# A nanobody against a Micromonosporaceae membrane protein

An aspartate in a loop, its carboxylate held by both an arginine and a serine of the binder, distinguishes this site on a membrane protein from Micromonosporaceae. The binder is a 118-residue nanobody. All structures and binding effects described here come from computation, and none has been measured.

Target sequence, possibly one domain of the protein: MKRSLASIALMGATVMLMSACQKTATGPLETRYELTGDAQATVTPSITSVDDSGEPRTVTEEKANVPWSQLLVINQGETVLEATPSKGALACRIVVEKKEVAKVTGASGQKVTCKAGVGE

Starting nanobody: EVQLVESGGGLVQAGGSLRLSCAASGSTFISYILRWYRQAPGKQRELVASINSRGRTYYVDSVKGRFTISRDNAENTLYLQMNSLKPEDTAVYYCWDEDGRHLFKIYWGQGTQVTVSS

Computed backbone of the complex, before any changes:
Amino acid sequence: MKRSLASIALMGATVMLMSACQKTATGPLETRYELTGDAQATVTPSITSVDDSGEPRTVTEEKANVPWSQLLVINQGETVLEATPSKGALACRIVVEKKEVAKVTGASGQKVTCKAGVGE
Amino acid sequence: EVQLVESGGGLVQAGGSLRLSCAASGSTFISYILRWYRQAPGKQRELVASINSRGRTYYVDSVKGRFTISRDNAENTLYLQMNSLKPEDTAVYYCWDEDGRHLFKIYWGQGTQVTVSS
Repeated sequence: MKRSLASIALMGATVMLMSACQKTATGPLETRYELTGDAQATVTPSITSVDDSGEPRTVTEEKANVPWSQLLVINQGETVLEATPSKGALACRIVVEKKEVAKVTGASGQKVTCKAGVGE
Repeated sequence: EVQLVESGGGLVQAGGSLRLSCAASGSTFISYILRWYRQAPGKQRELVASINSRGRTYYVDSVKGRFTISRDNAENTLYLQMNSLKPEDTAVYYCWDEDGRHLFKIYWGQGTQVTVSS
């Protein structure tokens, strides 16, 4: 019985290194948040953003229909879009100035999390 | 609905000062964050300063020590005190408000011109 259990080395370090190399422009960056999925599903979208001084804010919209989108103007910082669908699979997407910077498609009923660094 | 009106711009010699005001019409500022942006000719609009709902401020490096952002909740007004002005501060200055009452409601002012001559 030789199931070599690869110790799942936490290869997340490679992803963290990519985030540390991001270069961005100063200014208003239009940041679009999108959720798509089952046309009959509802979601409770939650957006976390960091203001210019580094202070985080999380805003949650109660029960929204899919497709859903929202726009913020961000100058710099991490941002997160999270949502759980009432049914079916959900996809989230973050677009900064027409460039897709995050996209995740979840399994049916599962929460999706899109995360991106915006600006510096 | 909130309307933002900037005032206080104008022509000033280098080394001089101006105070910009931004008044919100209709109702009291209930803002998540208030910002001043500026746009110089041929350049992209850039952040200058911000103040959040807790009173915490942020300044871009090029204006630190020279500019001061403040708000007056009783007068429903945002200010930008600009001292030691330089020709590179020449731009249209915009007030910006993200409403704390309506999720993701953003308002831009129309802008006020600041021109700094040498």

Numbering runs sequentially along each chain and follows no antibody convention. The aspartate is target Asp52, and its partners are nanobody Arg35 and Ser50. Nearby, the binder's CDR2 meets target Asp51 and Glu55, while its CDR3 pairs Glu98 with target Arg57 and covers the hydrophobic strand residues Ile47, Val59, Leu72 and Val73. Each variant is made from, and compared with, the best design so far, called the working design. Replacements always refer to the nanobody.

## 1. I106V

I106V leaves predicted binding about the same. Ile106 in CDR3 rests against target Leu72 and Val73, whereas valine, one carbon shorter, keeps no lasting contact. Binder Tyr37 also loses its hydrogen bond to target Asn75. Neither interaction appears essential, and the starting design stays.

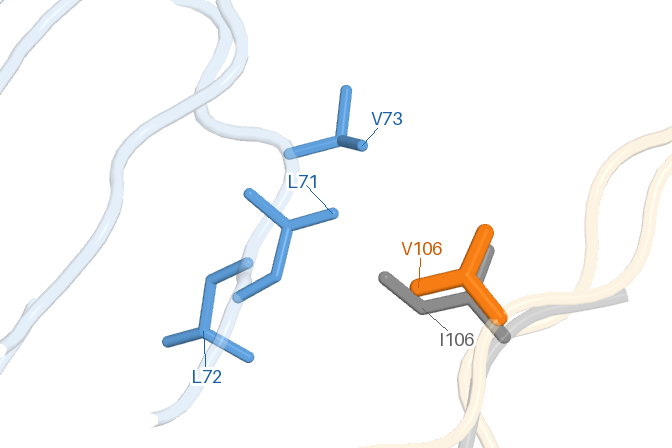
I106V beside target Leu71, Leu72 and Val73, with the old side chain in gray, the new one in orange and target residues in blue. Only one of the repeated predictions is pictured each time, with dashes for its possible hydrogen bonds; the description keeps to bonds found in a majority of the models.

## 2. L103M

L103M scores level with the working design. Leu103 in CDR3 touches target Val59, and the longer, flexible methionine also reaches Ile47, Thr60 and Glu61. Elsewhere, binder Arg45 leaves target Pro28. The broader contact brings no net advantage and is not adopted.

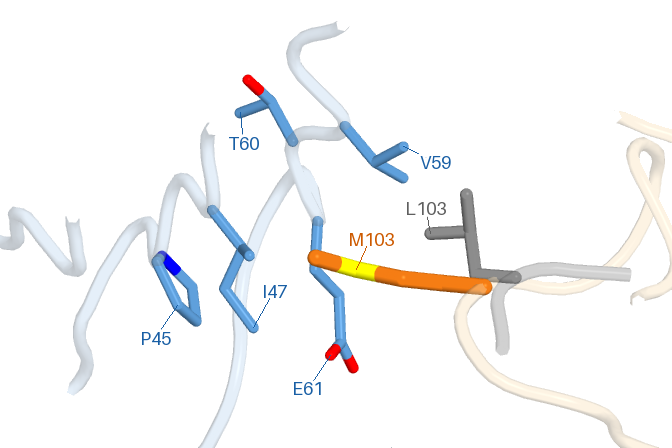
L103M with target Ile47, Val59, Thr60 and Glu61.

## 3. R56F/F104A

R56F/F104A gives neither a predicted gain nor a loss. In CDR2, position 56 trades target Ser53 for Glu55. In CDR3, Phe104 covers target Ile47, Val59, Gln70 and Leu72, while alanine only grazes Gln70, Leu71 and Leu72. The binder's Tyr37 and Asn52 each lose a hydrogen bond, and its Arg45 leaves target Pro28. The large ring seems surprisingly dispensable, though one replacement could be offsetting the other. Neither is kept.

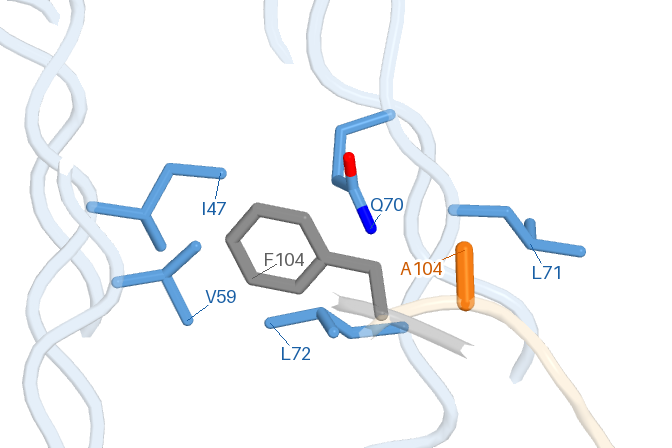
F104A with target Ile47, Val59, Gln70, Leu71 and Leu72.

## 4. Y32W/G100P/I106R

Y32W/G100P/I106R is a poorer predicted binder. Beforehand, Tyr32 in CDR1 lies against target Asp51 and Arg57, Gly100 in CDR3 has no regular partner, and Ile106 meets target Leu72 and Val73. The variant cannot be placed reliably on the target, so its contacts are unknown and no single replacement can be blamed.

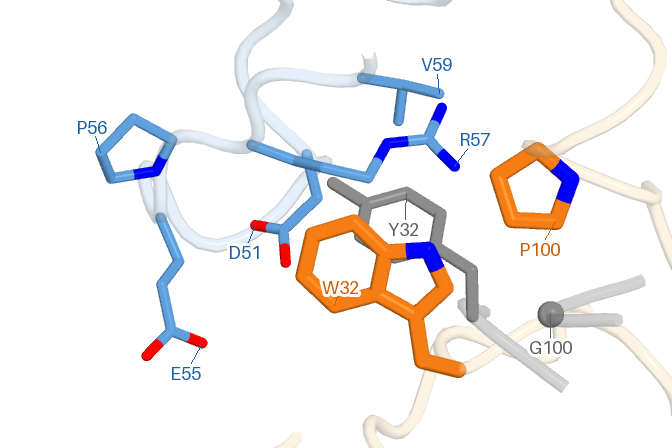
Y32W and G100P laid onto the earlier design's pose, near target Asp51, Glu55, Arg57 and Val59.

## 5. I30G/I33L

I30G/I33L scores above the working design. Both positions lie in CDR1, and residue 30 makes no sustained target contact in either form. Ile33 only brushes target Asp51 and Asp52, but leucine, which branches farther from the backbone, settles against Asp51. That fit may explain the gain, although the pair does not isolate it. Despite losing the Tyr37 hydrogen bond to target Asn75 and the Arg45 contact with target Pro28, this variant becomes the working design.

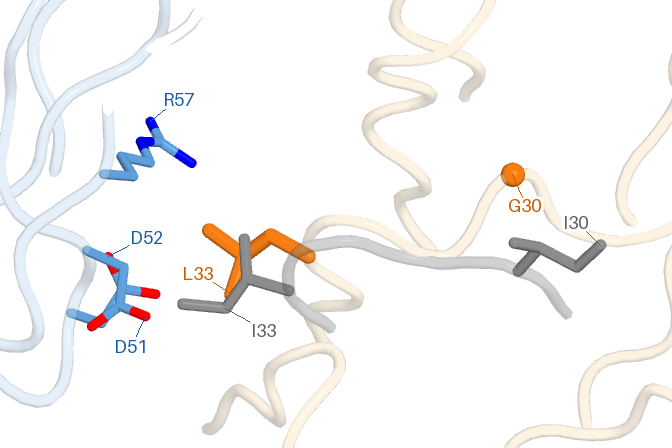
I33L and I30G with target Asp51, Asp52 and Arg57.

## 6. E98W/L103Q

E98W/L103Q brings a large predicted loss, and no dependable binding geometry emerges. In the working design, Glu98 forms a salt bridge with target Arg57, while Leu103 touches target Glu61 and hydrogen-bonds through its backbone to Gln70. Bulky, neutral tryptophan cannot supply the charge pairing. This is a plausible cause, but the glutamine may contribute too.

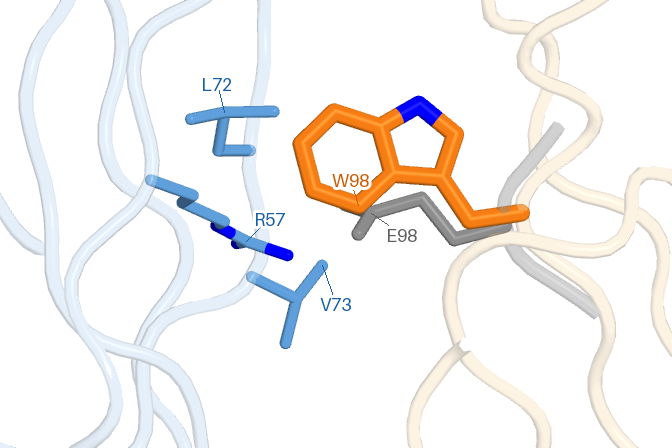
E98W laid onto the earlier design's pose, with target Arg57, Leu72 and Val73.

## 7. L103T/F104L

Predicted binding is essentially unchanged by L103T/F104L. Threonine gives up the contacts of Leu103 with target Glu61 and Gln70, while Leu104 covers target Val59, Gln70 and Leu72 just as phenylalanine does. An aliphatic side chain apparently serves this patch as well as an aromatic one. The working design stands.

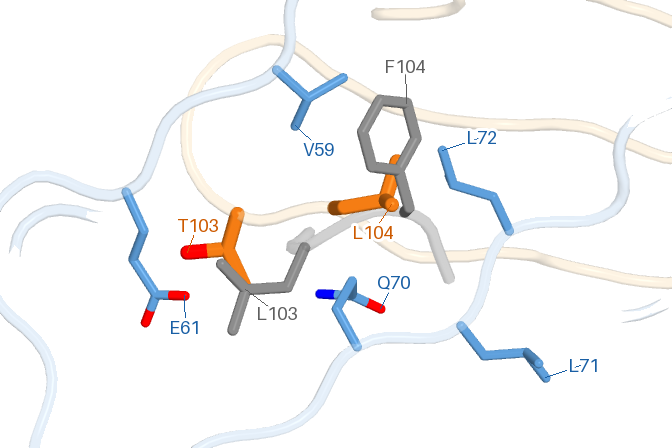
F104L and L103T with target Val59, Glu61, Gln70, Leu71 and Leu72.

## 8. I106R

I106R is a better predicted binder. Isoleucine here only skims target Leu71 and Val73. Arginine lies against both and hydrogen-bonds to the backbone of Leu71. It probably suits this strand because its hydrocarbon stem can cover nonpolar side chains while its tip donates to a backbone carbonyl. The replacement is carried forward, and its gain suggests that arginine was not itself the problem in variant 4.

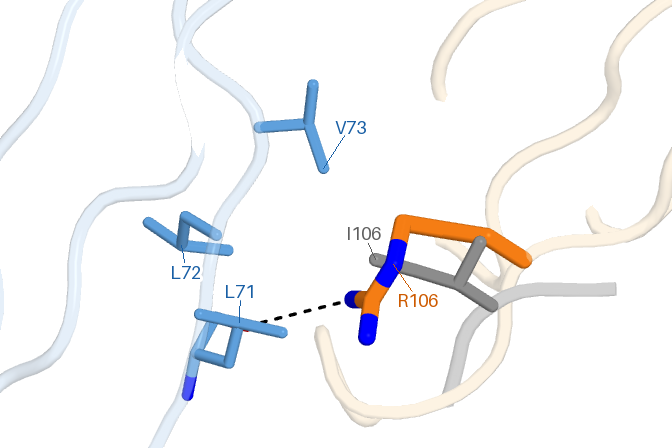
I106R with target Leu71, Leu72 and Val73.

## 9. R35K/N52S/R56Q

R35K/N52S/R56Q scores far below the working design. Lys35 preserves the salt bridge to target Asp52 and the hydrogen bond to the Val73 backbone, though not the contact with Pro28. The shorter Ser52 loses the hydrogen bonds that asparagine makes to target Asp51 and Glu55, and Gln56 drops a light touch on target Ser53 and Glu55.

The nanobody shifts, bringing its Trp108 onto target Val73 but separating its Arg54 from target Glu55 and its Arg106 from the target's Leu71 backbone. Disruption of the CDR2 polar network is a likely contributor.

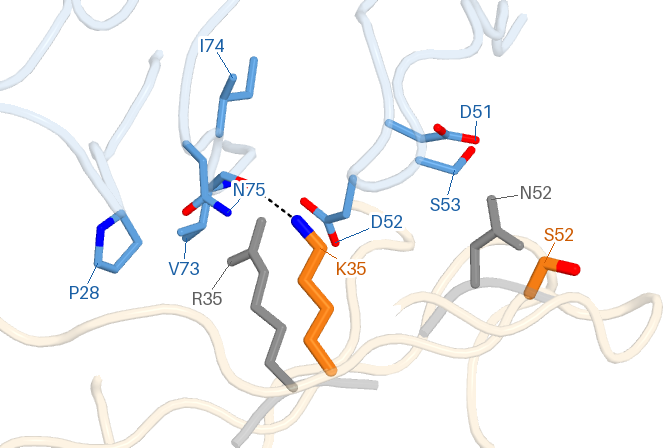
R35K and N52S with target Pro28, Asp51, Asp52, Ser53 and Val73.

## 10. D99L

D99L causes a large predicted loss. Neither aspartate nor leucine at this CDR3 position holds a target contact, yet the binder moves: its Arg35 and Leu47 leave target Pro28, and Arg106 loses its hydrogen bond to target Leu71. Direct contacts do not explain this. Asp99 may help to shape the loop.

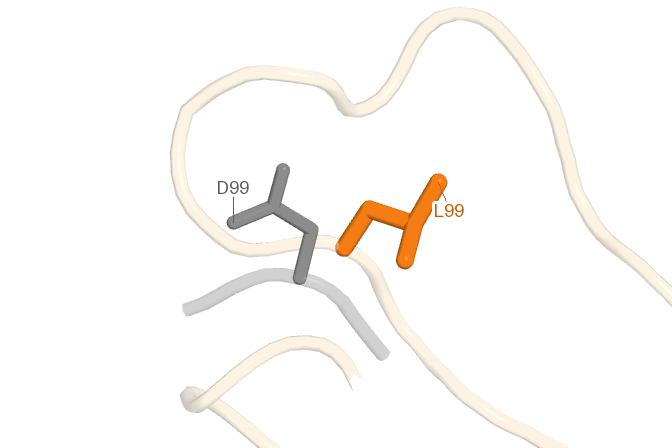
D99L, with no target residue close enough to be drawn.

## 11. Y32L/N52Q/Y58H

Y32L/N52Q/Y58H is a much poorer predicted binder, with no trustworthy placement on the target. It alters Tyr32 against target Arg57, Asn52 between target Asp51 and Glu55, and Tyr58 against target Asp52. Glutamine retains the amide but holds it farther out, which could spoil the hydrogen bonds, and both tyrosines give way to smaller groups. These effects cannot be separated.

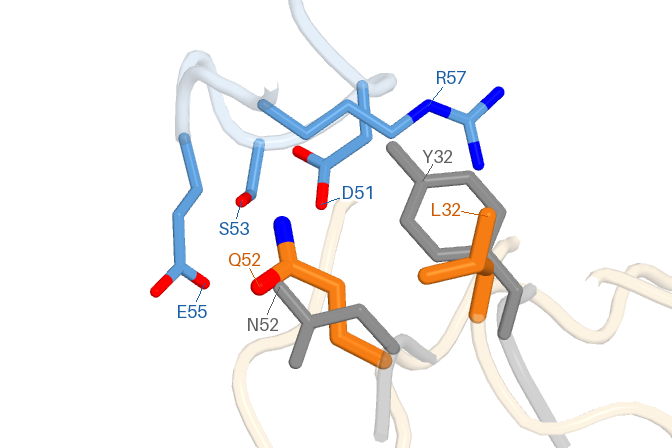
Y32L and N52Q laid onto the earlier design's pose, with target Asp51, Ser53, Glu55 and Arg57.

## 12. L33F/R101L

With L33F/R101L the design scores far below the working one, and its position on the target is uncertain. Leu33 had fitted against target Asp51, while Arg101 in CDR3 had only a glancing contact with target Val59. A rigid phenyl ring may crowd the aspartate, but this remains conjecture.

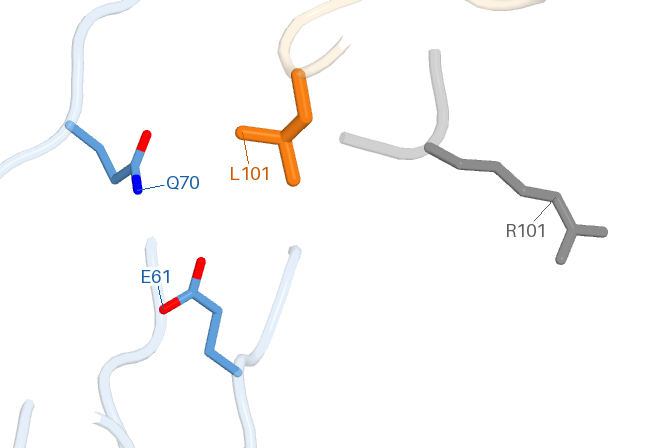
R101L laid onto the earlier design's pose, with target Glu61 and Gln70.

## 13. G100P

G100P is a predicted loss. Glycine's faint contact with target Arg57 becomes an equally faint one between proline and target Val59. Binder Arg106 exchanges its hydrogen bond to target Leu71 for a salt bridge with target Glu30. Proline restricts the backbone and may reshape CDR3, which could also account for part of the loss in variant 4.

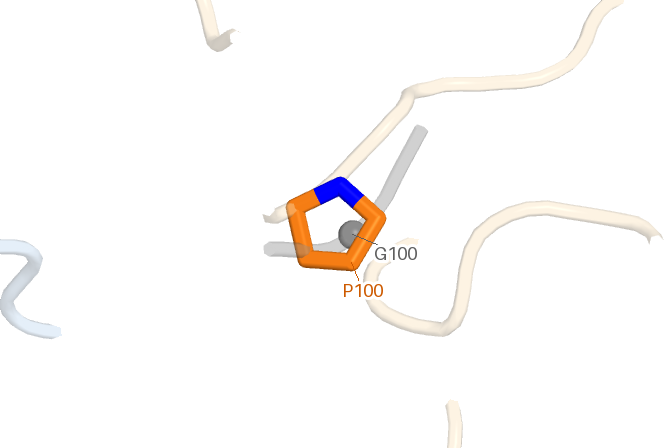
G100P, with no target residue near enough to appear.

## 14. L33I

L33I, restoring the original residue, scores far below the working design. Leucine contacts target Asp51, whereas isoleucine contacts Asp52. Since the two are isomers, shape is the likely distinction. This single replacement supports leucine as a source of the gain in variant 5.

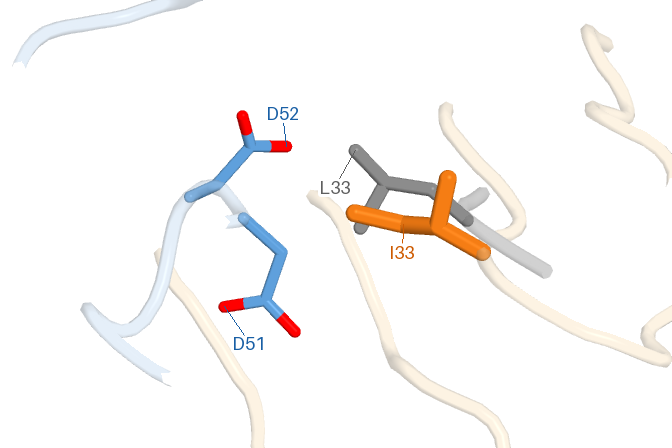
L33I with target Asp51 and Asp52.

## 15. Y32W/S53R/R101V

Y32W/S53R/R101V yields a predicted gain. Tyr32 reaches only target Arg57 in the working design, but tryptophan spans Asp51 as well, and its broad ring is well suited to lying against an arginine. Arg53 in CDR2, like the serine before it, has no persistent partner, and Val101 gives up a marginal contact with target Val59. The contacts point to tryptophan without proving its role. All three replacements enter the working design.

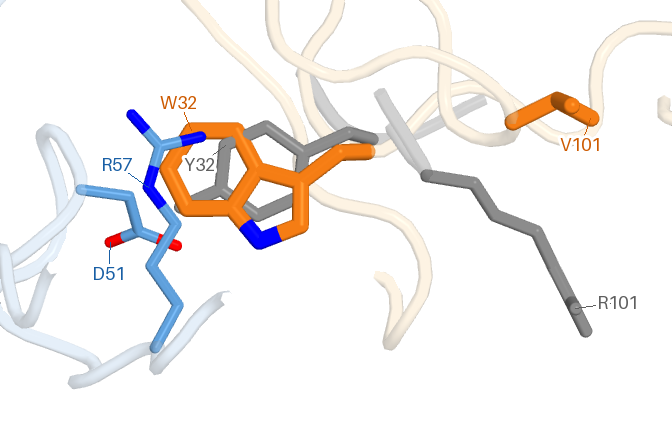
Y32W and R101V with target Asp51 and Arg57.

## 16. D99L

On this new background, D99L gives a large predicted loss. Leucine grazes target Leu72, where aspartate had no contact, and the nanobody shifts. Its Arg35 and Leu47 leave target Pro28, and its Leu103 leaves target Val59. The repeated result strengthens the case for an indirect role of Asp99.

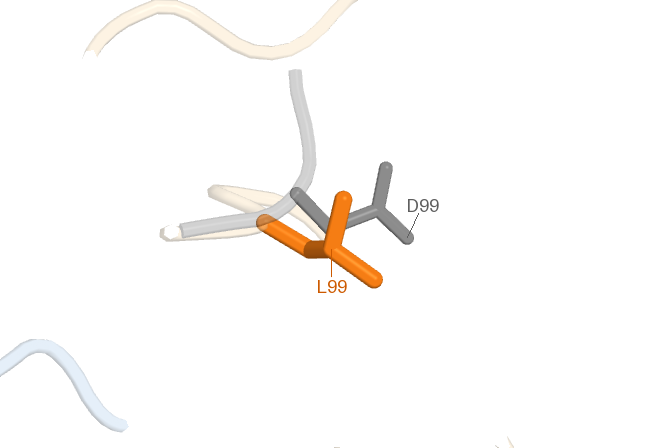
D99L with the old binder laid onto the new pose and no target residue within drawing distance.

## 17. F29A/D99L/K105R

F29A/D99L/K105R is a far poorer predicted binder. Positions 29 in CDR1 and 105 in CDR3 have no stable target contact before or after. Leu99 now rests on target Val59, but binder Phe104 loses target Ile47 and Val59, and Arg35 loses target Pro28. Given its effect alone, D99L is the likeliest cause, even with its new hydrophobic contact.

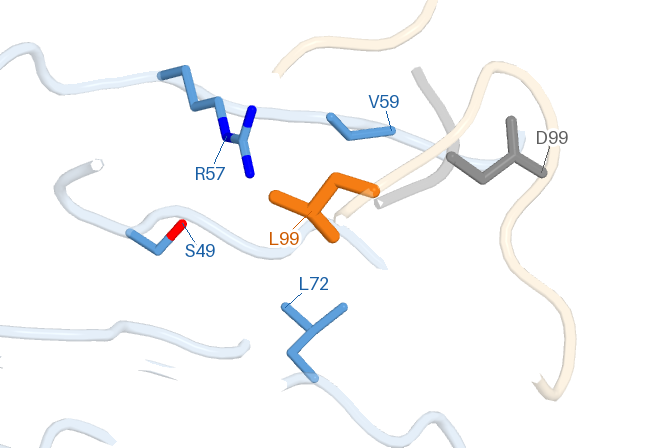
D99L with the old binder laid onto the new pose, beside target Ser49, Arg57, Val59 and Leu72.

## 18. S50M/L103S

S50M/L103S scores far below the working design and yields no reliable complex. Ser50 in CDR2 had hydrogen-bonded to target Asp52, and Leu103 had touched target Val59. Methionine removes the hydroxyl and adds bulk beside the carboxylate. Because position 103 tolerates methionine and threonine in other variants, S50M is the stronger suspect.

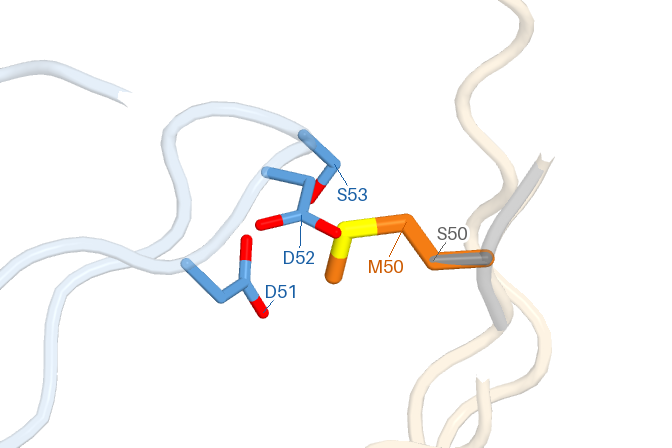
S50M laid onto the earlier design's pose, with target Asp51, Asp52 and Ser53.

## 19. R106I

The reversion R106I is a poorer predicted binder. Isoleucine just brushes target Val73, surrendering arginine's closer fit to Leu71 and Val73 and its hydrogen bond to the Leu71 backbone. Binder Arg56 gains a salt bridge to target Glu55, and Leu103 reaches target Glu61, but these apparently fail to compensate. Arginine stays.

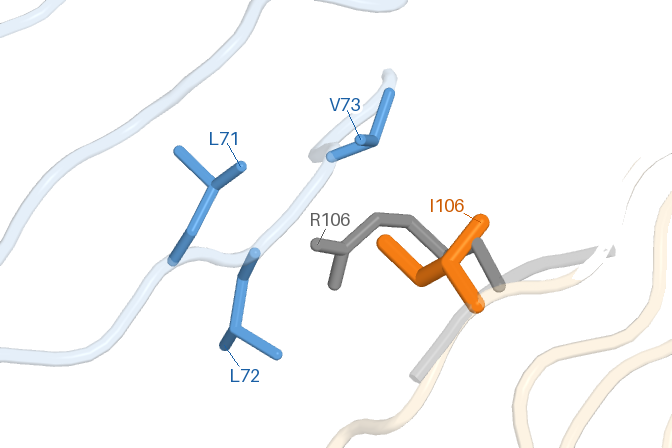
R106I with target Leu71, Leu72 and Val73.

## The resulting design

Variant 15 is the best overall, carrying I30G/Y32W/I33L/S53R/R101V/I106R. It is a far better predicted binder than the starting nanobody, although confidence in its modelled interface is only moderate.

Final nanobody: EVQLVESGGGLVQAGGSLRLSCAASGSTFGSWLLRWYRQAPGKQRELVASINRRGRTYYVDSVKGRFTISRDNAENTLYLQMNSLKPEDTAVYYCWDEDGVHLFKRYWGQGTQVTVSS

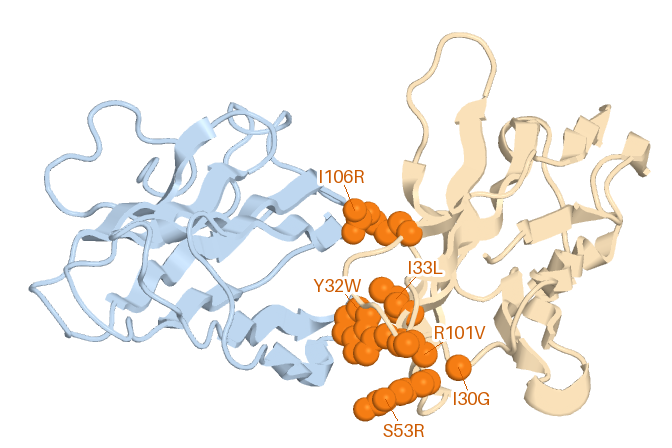
The whole final complex, with the target in pale blue, the binder in pale orange and side chains that differ from the start as orange spheres.

## What the target wants

The predictions favor a closely fitted polar network around the target's acidic residues: binder Arg35 and Ser50 at Asp52, binder Asn52 at Asp51 and Glu55, and binder Arg54 at Glu55. Binder Glu98 answers target Arg57. Support for these comes from modelled contacts and, except for Arg54, combined replacements, so their individual weights are uncertain.

The clearest preferences are for leucine at binder position 33, against target Asp51, and arginine at 106, along target Leu71 and Val73. A broad aromatic residue at 32 appears to suit target Asp51 and Arg57. Binder positions 103 and 104 cover the patch around target Val59 but seem tolerant, and extra contact from 103 brings no predicted gain.

The predictions disfavor isoleucine at 33, leucine in place of Asp99 and proline in place of Gly100, even though the last two positions scarcely meet the target. More tentatively, they argue against bulky nonpolar residues at 50 and 98 and against changing the reach of binder Asn52.